Nanobody variants against a DUF7513 domain-containing protein

Target, the DUF7513 domain-containing protein: MSRFDKFFAGFSFRESTPDYEPGDVIEVMVTGTEGGDAVARIGDSMLRIEDAPADAVNTRVLVVVETWDEAGHRGTGTYRETVGKSAF

Starting nanobody, numbered sequentially along the chain: EVQLVESGGGLVQPGGSLRLSCAASGRNLSLKSVAWYRQAPGKGRELVAGITSGGSTNYADSVKGRFTISRDNAKNTLYLQMNSLRPEDTAVYYCAASIYNIPANLLRYPRAYNYWGQGTLVTVSS

Folding the sequences together gives this model.
Amino acid sequence: MSRFDKFFAGFSFRESTPDYEPGDVIEVMVTGTEGGDAVARIGDSMLRIEDAPADAVNTRVLVVVETWDEAGHRGTGTYRETVGKSAF
Amino acid sequence: EVQLVESGGGLVQPGGSLRLSCAASGRNLSLKSVAWYRQAPGKGRELVAGITSGGSTNYADSVKGRFTISRDNAKNTLYLQMNSLRPEDTAVYYCAASIYNIPANLLRYPRAYNYWGQGTLVTVSS
Repeated sequence: MSRFDKFFAGFSFRESTPDYEPGDVIEVMVTGTEGGDAVARIGDSMLRIEDAPADAVNTRVLVVVETWDEAGHRGTGTYRETVGKSAF
Repeated sequence: EVQLVESGGGLVQPGGSLRLSCAASGRNLSLKSVAWYRQAPGKGRELVAGITSGGSTNYADSVKGRFTISRDNAKNTLYLQMNSLRPEDTAVYYCAASIYNIPANLLRYPRAYNYWGQGTLVTVSS
């Protein structure tokens, strides 16, 4: 990859692709469910959240990141706490 | 399997000082984030002060300028220096620790912590 390509790639994609590590605690909005698990969209990536309450959709939650695949734009995490709700 | 044991609580007059200590013990200690919490009678448990793995701190507004949190990683010990104590500081103080990287703005959420001490009572009264 040329030096010029790295510059544009970094500038264009750095703002939309999270780079988490296992063990990071993050706050995310639960946007839906897939296969019975809560999911959250974070930039261009998706987080599957285990053990979230059944009513977690449209809430803000704390999650411990368990796995994160930056290149695959996806990861998994475990629910810790609901910290906010959407307005009515 | 980590155990946290608080000490240094007691009865003190308004304006006085106390230093709380929290000793961590167990195998393969790798505590990333640590905090002091307190719970006054009839109230919920609240953050007093916390330290991230990177050394950033978060203090409750009610204690800023009076309390100082510190840690000694070599001794696996967390401290809370409490100065200019007031009657409203009366509470059971708890040590909390996490194996996770908790950012400073999230230190106030108790379920992010893996381990809790039994608490030590601080009473501020004439």

All structures and effects on binding below are a prediction model's estimates, presumably reasonable but never measured.

1. Arg111Val, in the binder's CDR3 loop, made the design less likely to bind, by the model. The arginine had packed against the target's Glu81 and formed a backbone hydrogen bond with it. With valine, the nanobody could not be placed reliably, so there were no new contacts to interpret. The starting design remained the parent sequence, the best so far and the basis for the next mutation.

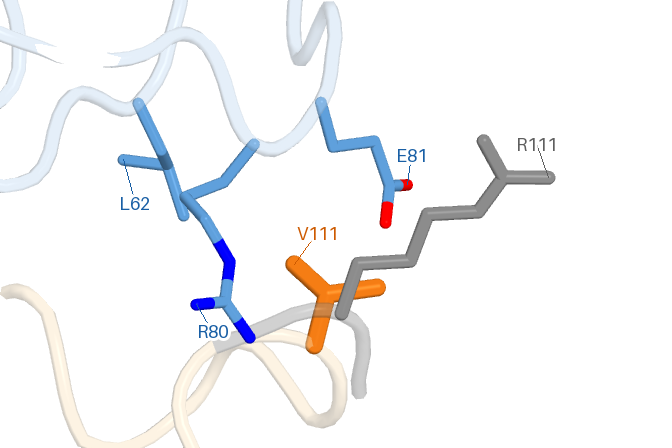
Arg111Val beside the target's Leu62, Arg80 and Glu81, with the old side chain gray, the new one orange and target residues blue. These views use one predicted model apiece and draw its polar contacts as dashes; the text counts only contacts that most of the models share.

2. With Arg111His, the model judged binding more likely. Histidine still lay against the target's Glu81, while the backbone hydrogen bond moved from Glu81 to Arg80. A shorter, mostly neutral side chain may have sat more comfortably than arginine near the positive Arg80. His111 entered the parent sequence.

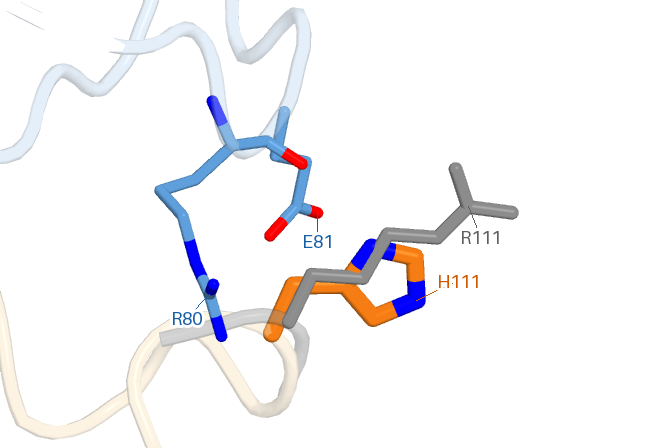
Arg111His with the target's Arg80 and Glu81.

3. Tyr109Trp, also in CDR3, left the nanobody far less likely to bind in the prediction. Tyrosine had rested against the target's Leu62, Glu81 and Val83, whereas the variant had no dependable placement. Both residues are aromatic, so the larger double ring perhaps did not fit the space. Tyr109 stayed.

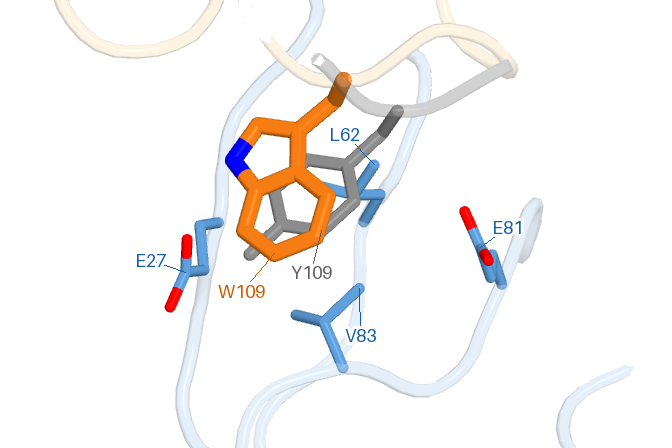
Tyr109Trp with the target's Glu27, Leu62, Glu81 and Val83.

4. The CDR3 mutation Ile102Lys was predicted to make binding far less likely. Isoleucine had made a hydrophobic contact with the target's Val25, and with lysine the model settled on no clear arrangement. A charge beside that nonpolar side chain was plausibly costly, and the mutation was dropped.

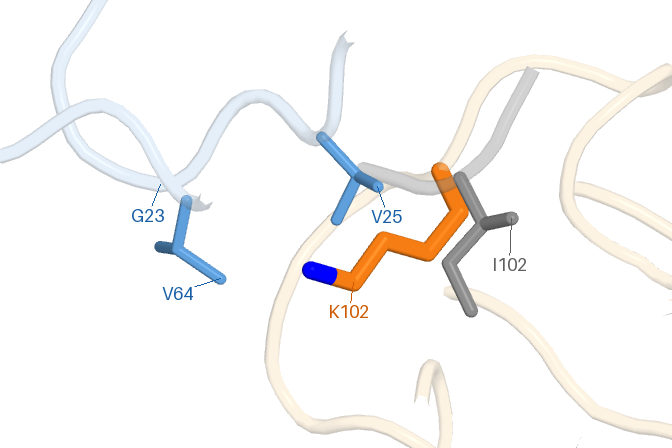
Ile102Lys, with the variant laid onto the earlier design's pose, near the target's Gly23, Val25 and Val64.

5. At the next loop position, Pro103Leu gave a variant that the model found far less likely to bind. Proline had also leaned on the target's Val25, and the variant's position on the target was uncertain. Because leucine is nonpolar too, the loss may have reflected the way proline's ring restrains the backbone. Pro103 was retained.

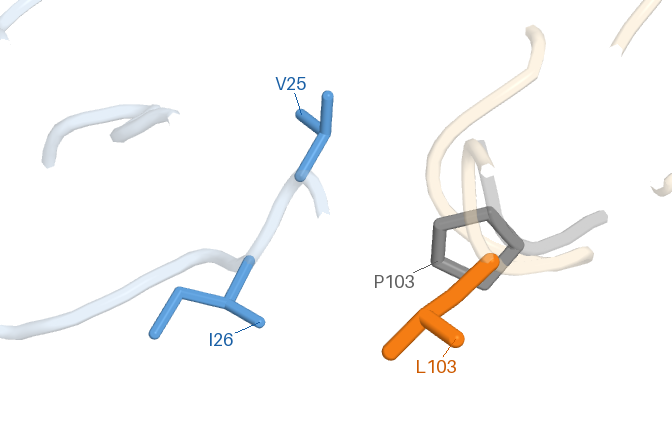
Pro103Leu with the target's Val25 and Ile26.

6. Ala112Leu, further along CDR3, raised the predicted likelihood of binding. Alanine had only grazed the target's Arg80, but leucine packed against Val25, Leu62 and Arg80. The longer side chain presumably covered nonpolar surface that a methyl group could not reach, outweighing the packing that the binder's Ile102 lost with Val25. The parent sequence now carried His111 and Leu112.

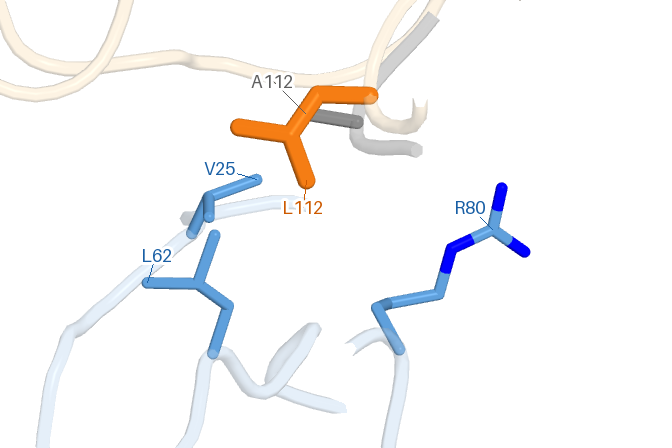
Ala112Leu with the target's Val25, Leu62 and Arg80.

7. Leu112Phe made binding far less likely, by the model. Phenylalanine kept leucine's contacts with the target's Val25, Leu62 and Arg80 and added Val64, but the binder's His111 no longer packed against Glu81. The rigid ring may have displaced its neighbour, so touching more of the target did not mean a better fit. Leu112 stayed.

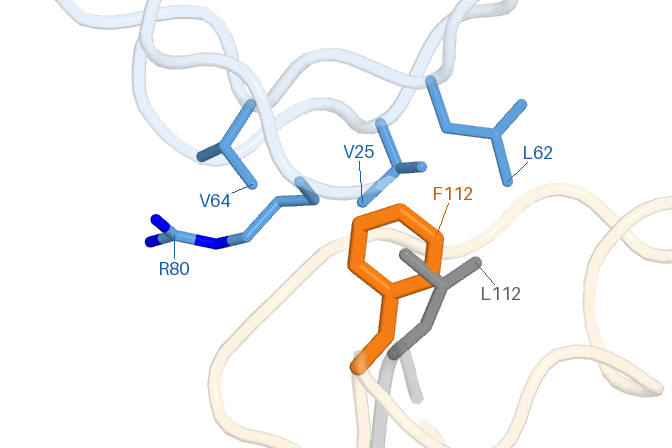
Leu112Phe with the target's Val25, Leu62, Val64 and Arg80.

8. The model rated Leu106Trp, in the middle of CDR3, far less likely to bind than the parent sequence. Leucine had lain across the target's Val25, Ile26, Glu27 and Leu62. Tryptophan kept Glu27 and Leu62 but exchanged the others for Val83. The binder's His111 also lost its packing with Glu81, and Leu112 with Leu62, suggesting that the bulk disturbed the wider loop. The mutation was set aside.

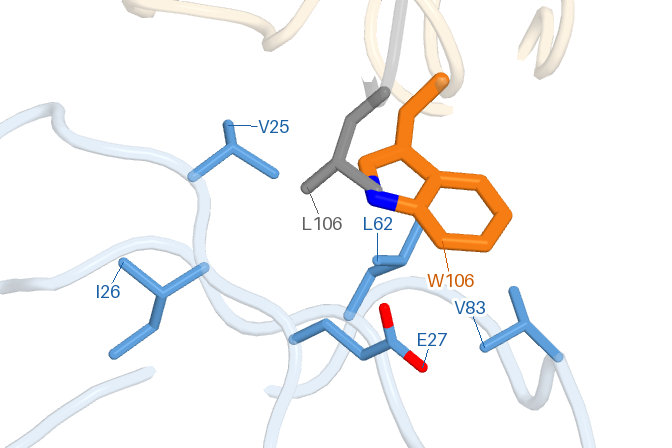
Leu106Trp with the target's Val25, Ile26, Glu27, Leu62 and Val83.

9. Ile102Met lowered the computed likelihood of binding. In this parent sequence isoleucine only brushed the target's Val25, and methionine made fuller contact. However, the binder's Pro103 lost its packing with Val25, as did His111 with Glu81. The local gain apparently cost more elsewhere, and Ile102 was kept.

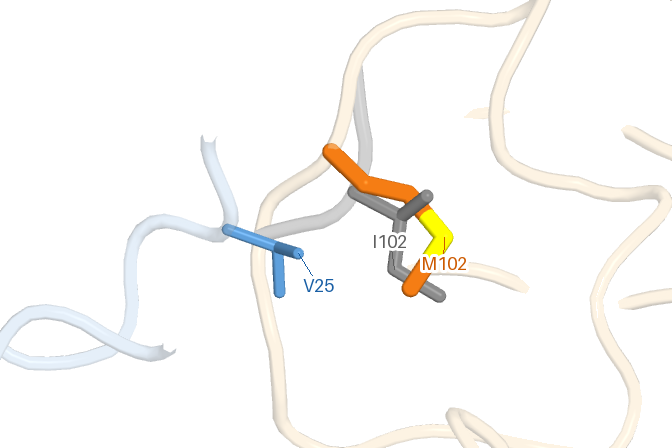
Ile102Met with the target's Val25.

10. After Tyr100Arg, early in CDR3, the design was far less likely to bind, according to the model. Tyrosine had packed against the target's Val25, Val64 and Arg80, while the variant yielded no trustworthy complex. Removing the ring from the valines and bringing a positive charge near Arg80 could both have contributed. The parent sequence was unchanged.

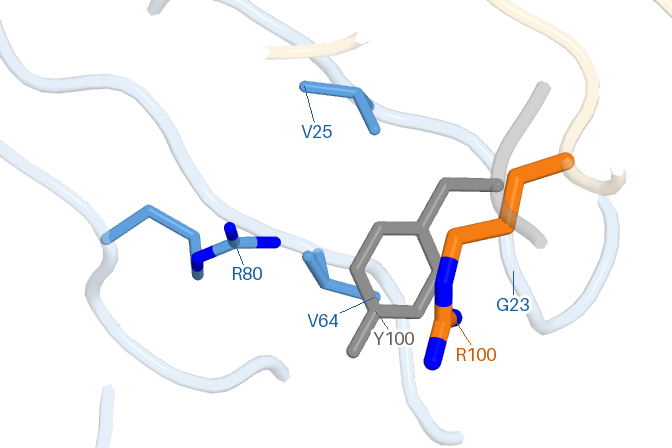
Tyr100Arg with the target's Gly23, Val25, Val64 and Arg80.

11. His111Val made the nanobody far more likely to bind, by the model. Histidine had both packed against and hydrogen-bonded to the target's Glu81. Valine kept only the packing, so these contacts did not explain the gain. The same valine had been unfavourable in step 1, in a variant that differed from this one only by having Ala112. One reading is that the compact, beta-branched residue suited the loop once Leu112 anchored it. Val111 joined Leu112 in the parent sequence.

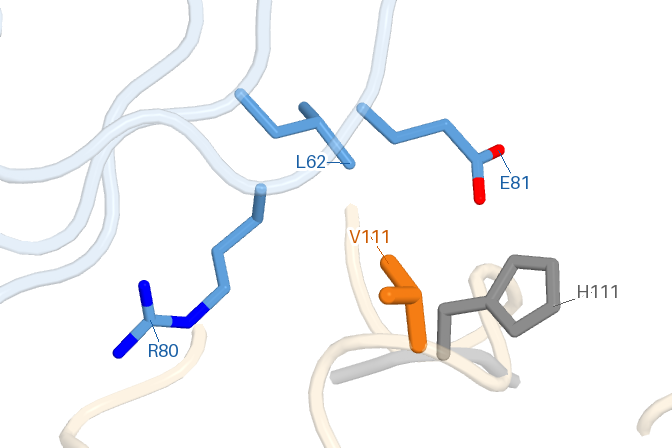
His111Val with the target's Leu62, Arg80 and Glu81.

12. Leu31Ser, in CDR1, left the design about as likely to bind as before in the prediction. Neither residue made a consistent contact with the target, which probably explained the tolerance for a small polar replacement. The binder's Asn101 lost its packing against the target's Asp24 without evident cost. The mutation was not carried forward.

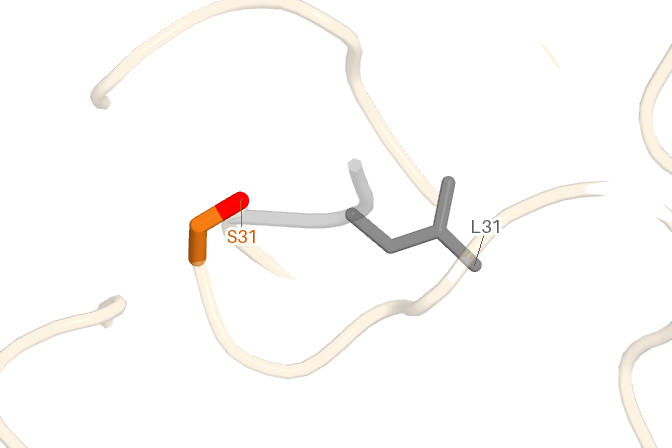
Leu31Ser, with the old binder laid onto the new pose and no target residue close enough to be drawn.

13. With Tyr100Thr, predicted binding became far less likely. In the current parent sequence, tyrosine covered the target's Gly23, Val25 and Val64 and hydrogen-bonded to Arg80. The threonine variant could not be positioned with confidence. Threonine has a hydroxyl but little reach, so this result and step 10 together suggested a need for the aromatic ring. Tyr100 stayed.

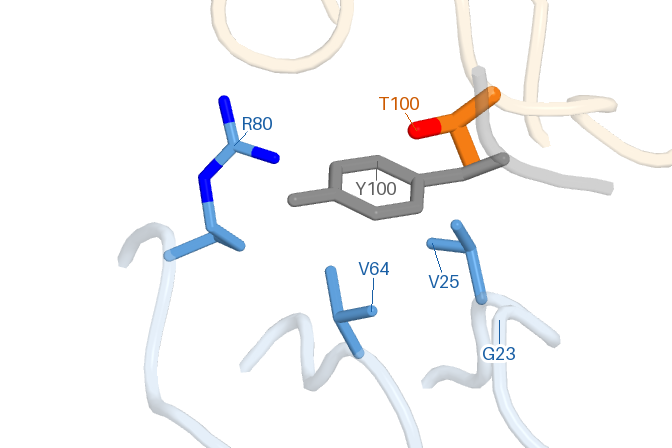
Tyr100Thr with the target's Gly23, Val25, Val64 and Arg80.

14. Tyr109Val produced a design far less likely to bind, by the model. Tyrosine had spanned the target's Leu62 and Val83, but valine reached only Leu62. The binder's Leu106 also came away from Val25, Ile26 and Glu27, so the tyrosine may have helped hold that part of the loop in place. It was retained.

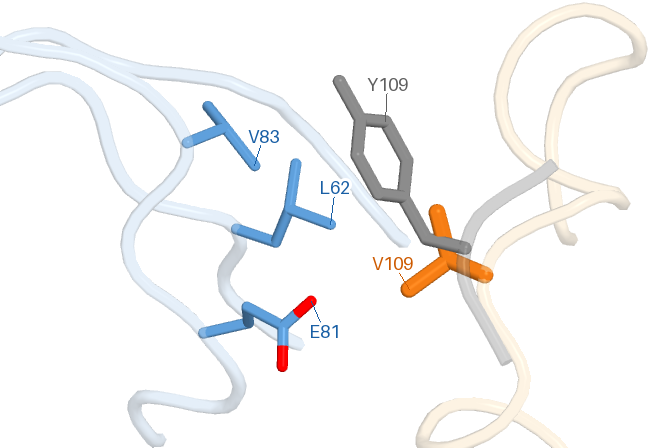
Tyr109Val with the target's Leu62, Glu81 and Val83.

15. The model found Val111Lys less likely to bind than the parent sequence. Lysine packed against the target's Glu81 just as valine had, with no salt bridge appearing despite the opposite charges. The contacts therefore offered no clear reason for the decline. Val111 remained.

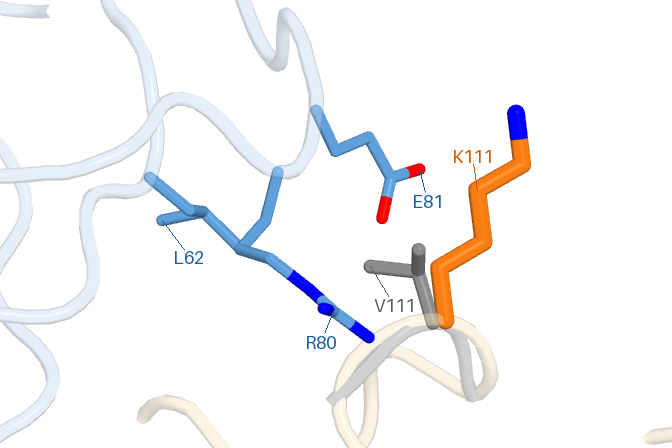
Val111Lys with the target's Leu62, Arg80 and Glu81.

16. Tyr109Leu was computed to make binding far less likely. Where tyrosine had packed against the target's Leu62 and Val83, leucine merely skimmed Leu62, and the binder's Leu106 again lost Val25, Ile26 and Glu27. With tryptophan and valine also faring poorly, the position seemed to need tyrosine's particular size and shape. The parent sequence stood.

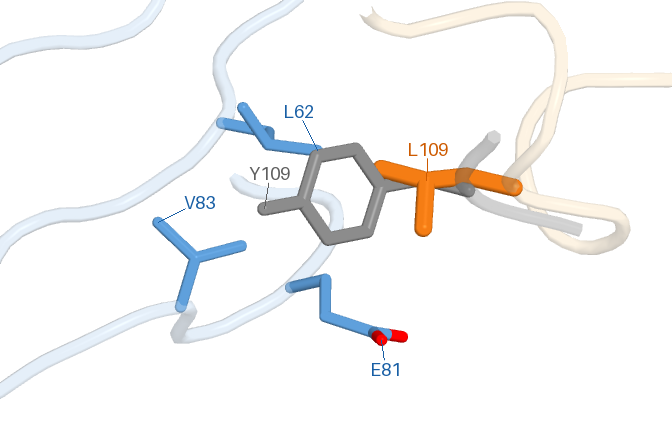
Tyr109Leu with the target's Leu62, Glu81 and Val83.

The best design of the series differed from the start by Arg111Val and Ala112Leu. By the model it was far more likely to bind than the starting nanobody, and its interface was predicted with confidence.

Final sequence: EVQLVESGGGLVQPGGSLRLSCAASGRNLSLKSVAWYRQAPGKGRELVAGITSGGSTNYADSVKGRFTISRDNAKNTLYLQMNSLRPEDTAVYYCAASIYNIPANLLRYPVLYNYWGQGTLVTVSS

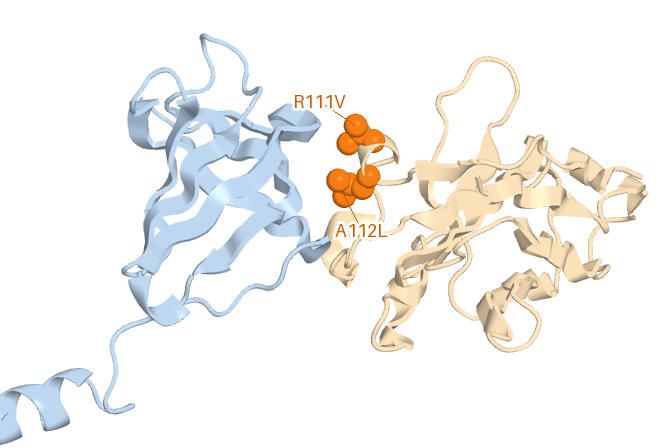
The whole final complex, with the target pale blue, the binder pale orange and the side chains changed by Arg111Val and Ala112Leu as orange spheres.

The predictions favoured a binder that laid CDR3 across the target's strands, covering the nonpolar Val25, Leu62, Val64 and Val83. On the binder, they preferred tyrosine at positions 100 and 109, proline at 103 and medium-sized aliphatic leucines at 106 and 112. Asn101, which was never varied, paired its backbone with those of the target's Gly23 and Val25 and hydrogen-bonded to Asp24. Isoleucine was preferred at binder position 102 despite little remaining contact, and valine did best at 111, against the target's Glu81, but only alongside Leu112.

The changes to avoid, by the model, were larger rings at binder positions 106, 109 and 112, smaller side chains in place of either tyrosine, loss of the proline, and positive charges at 100, 102 and 111. An added contact was favoured when Leu112 replaced alanine, but not when Phe112 or Met102 gained one at the expense of the loop's packing against the target's Glu81.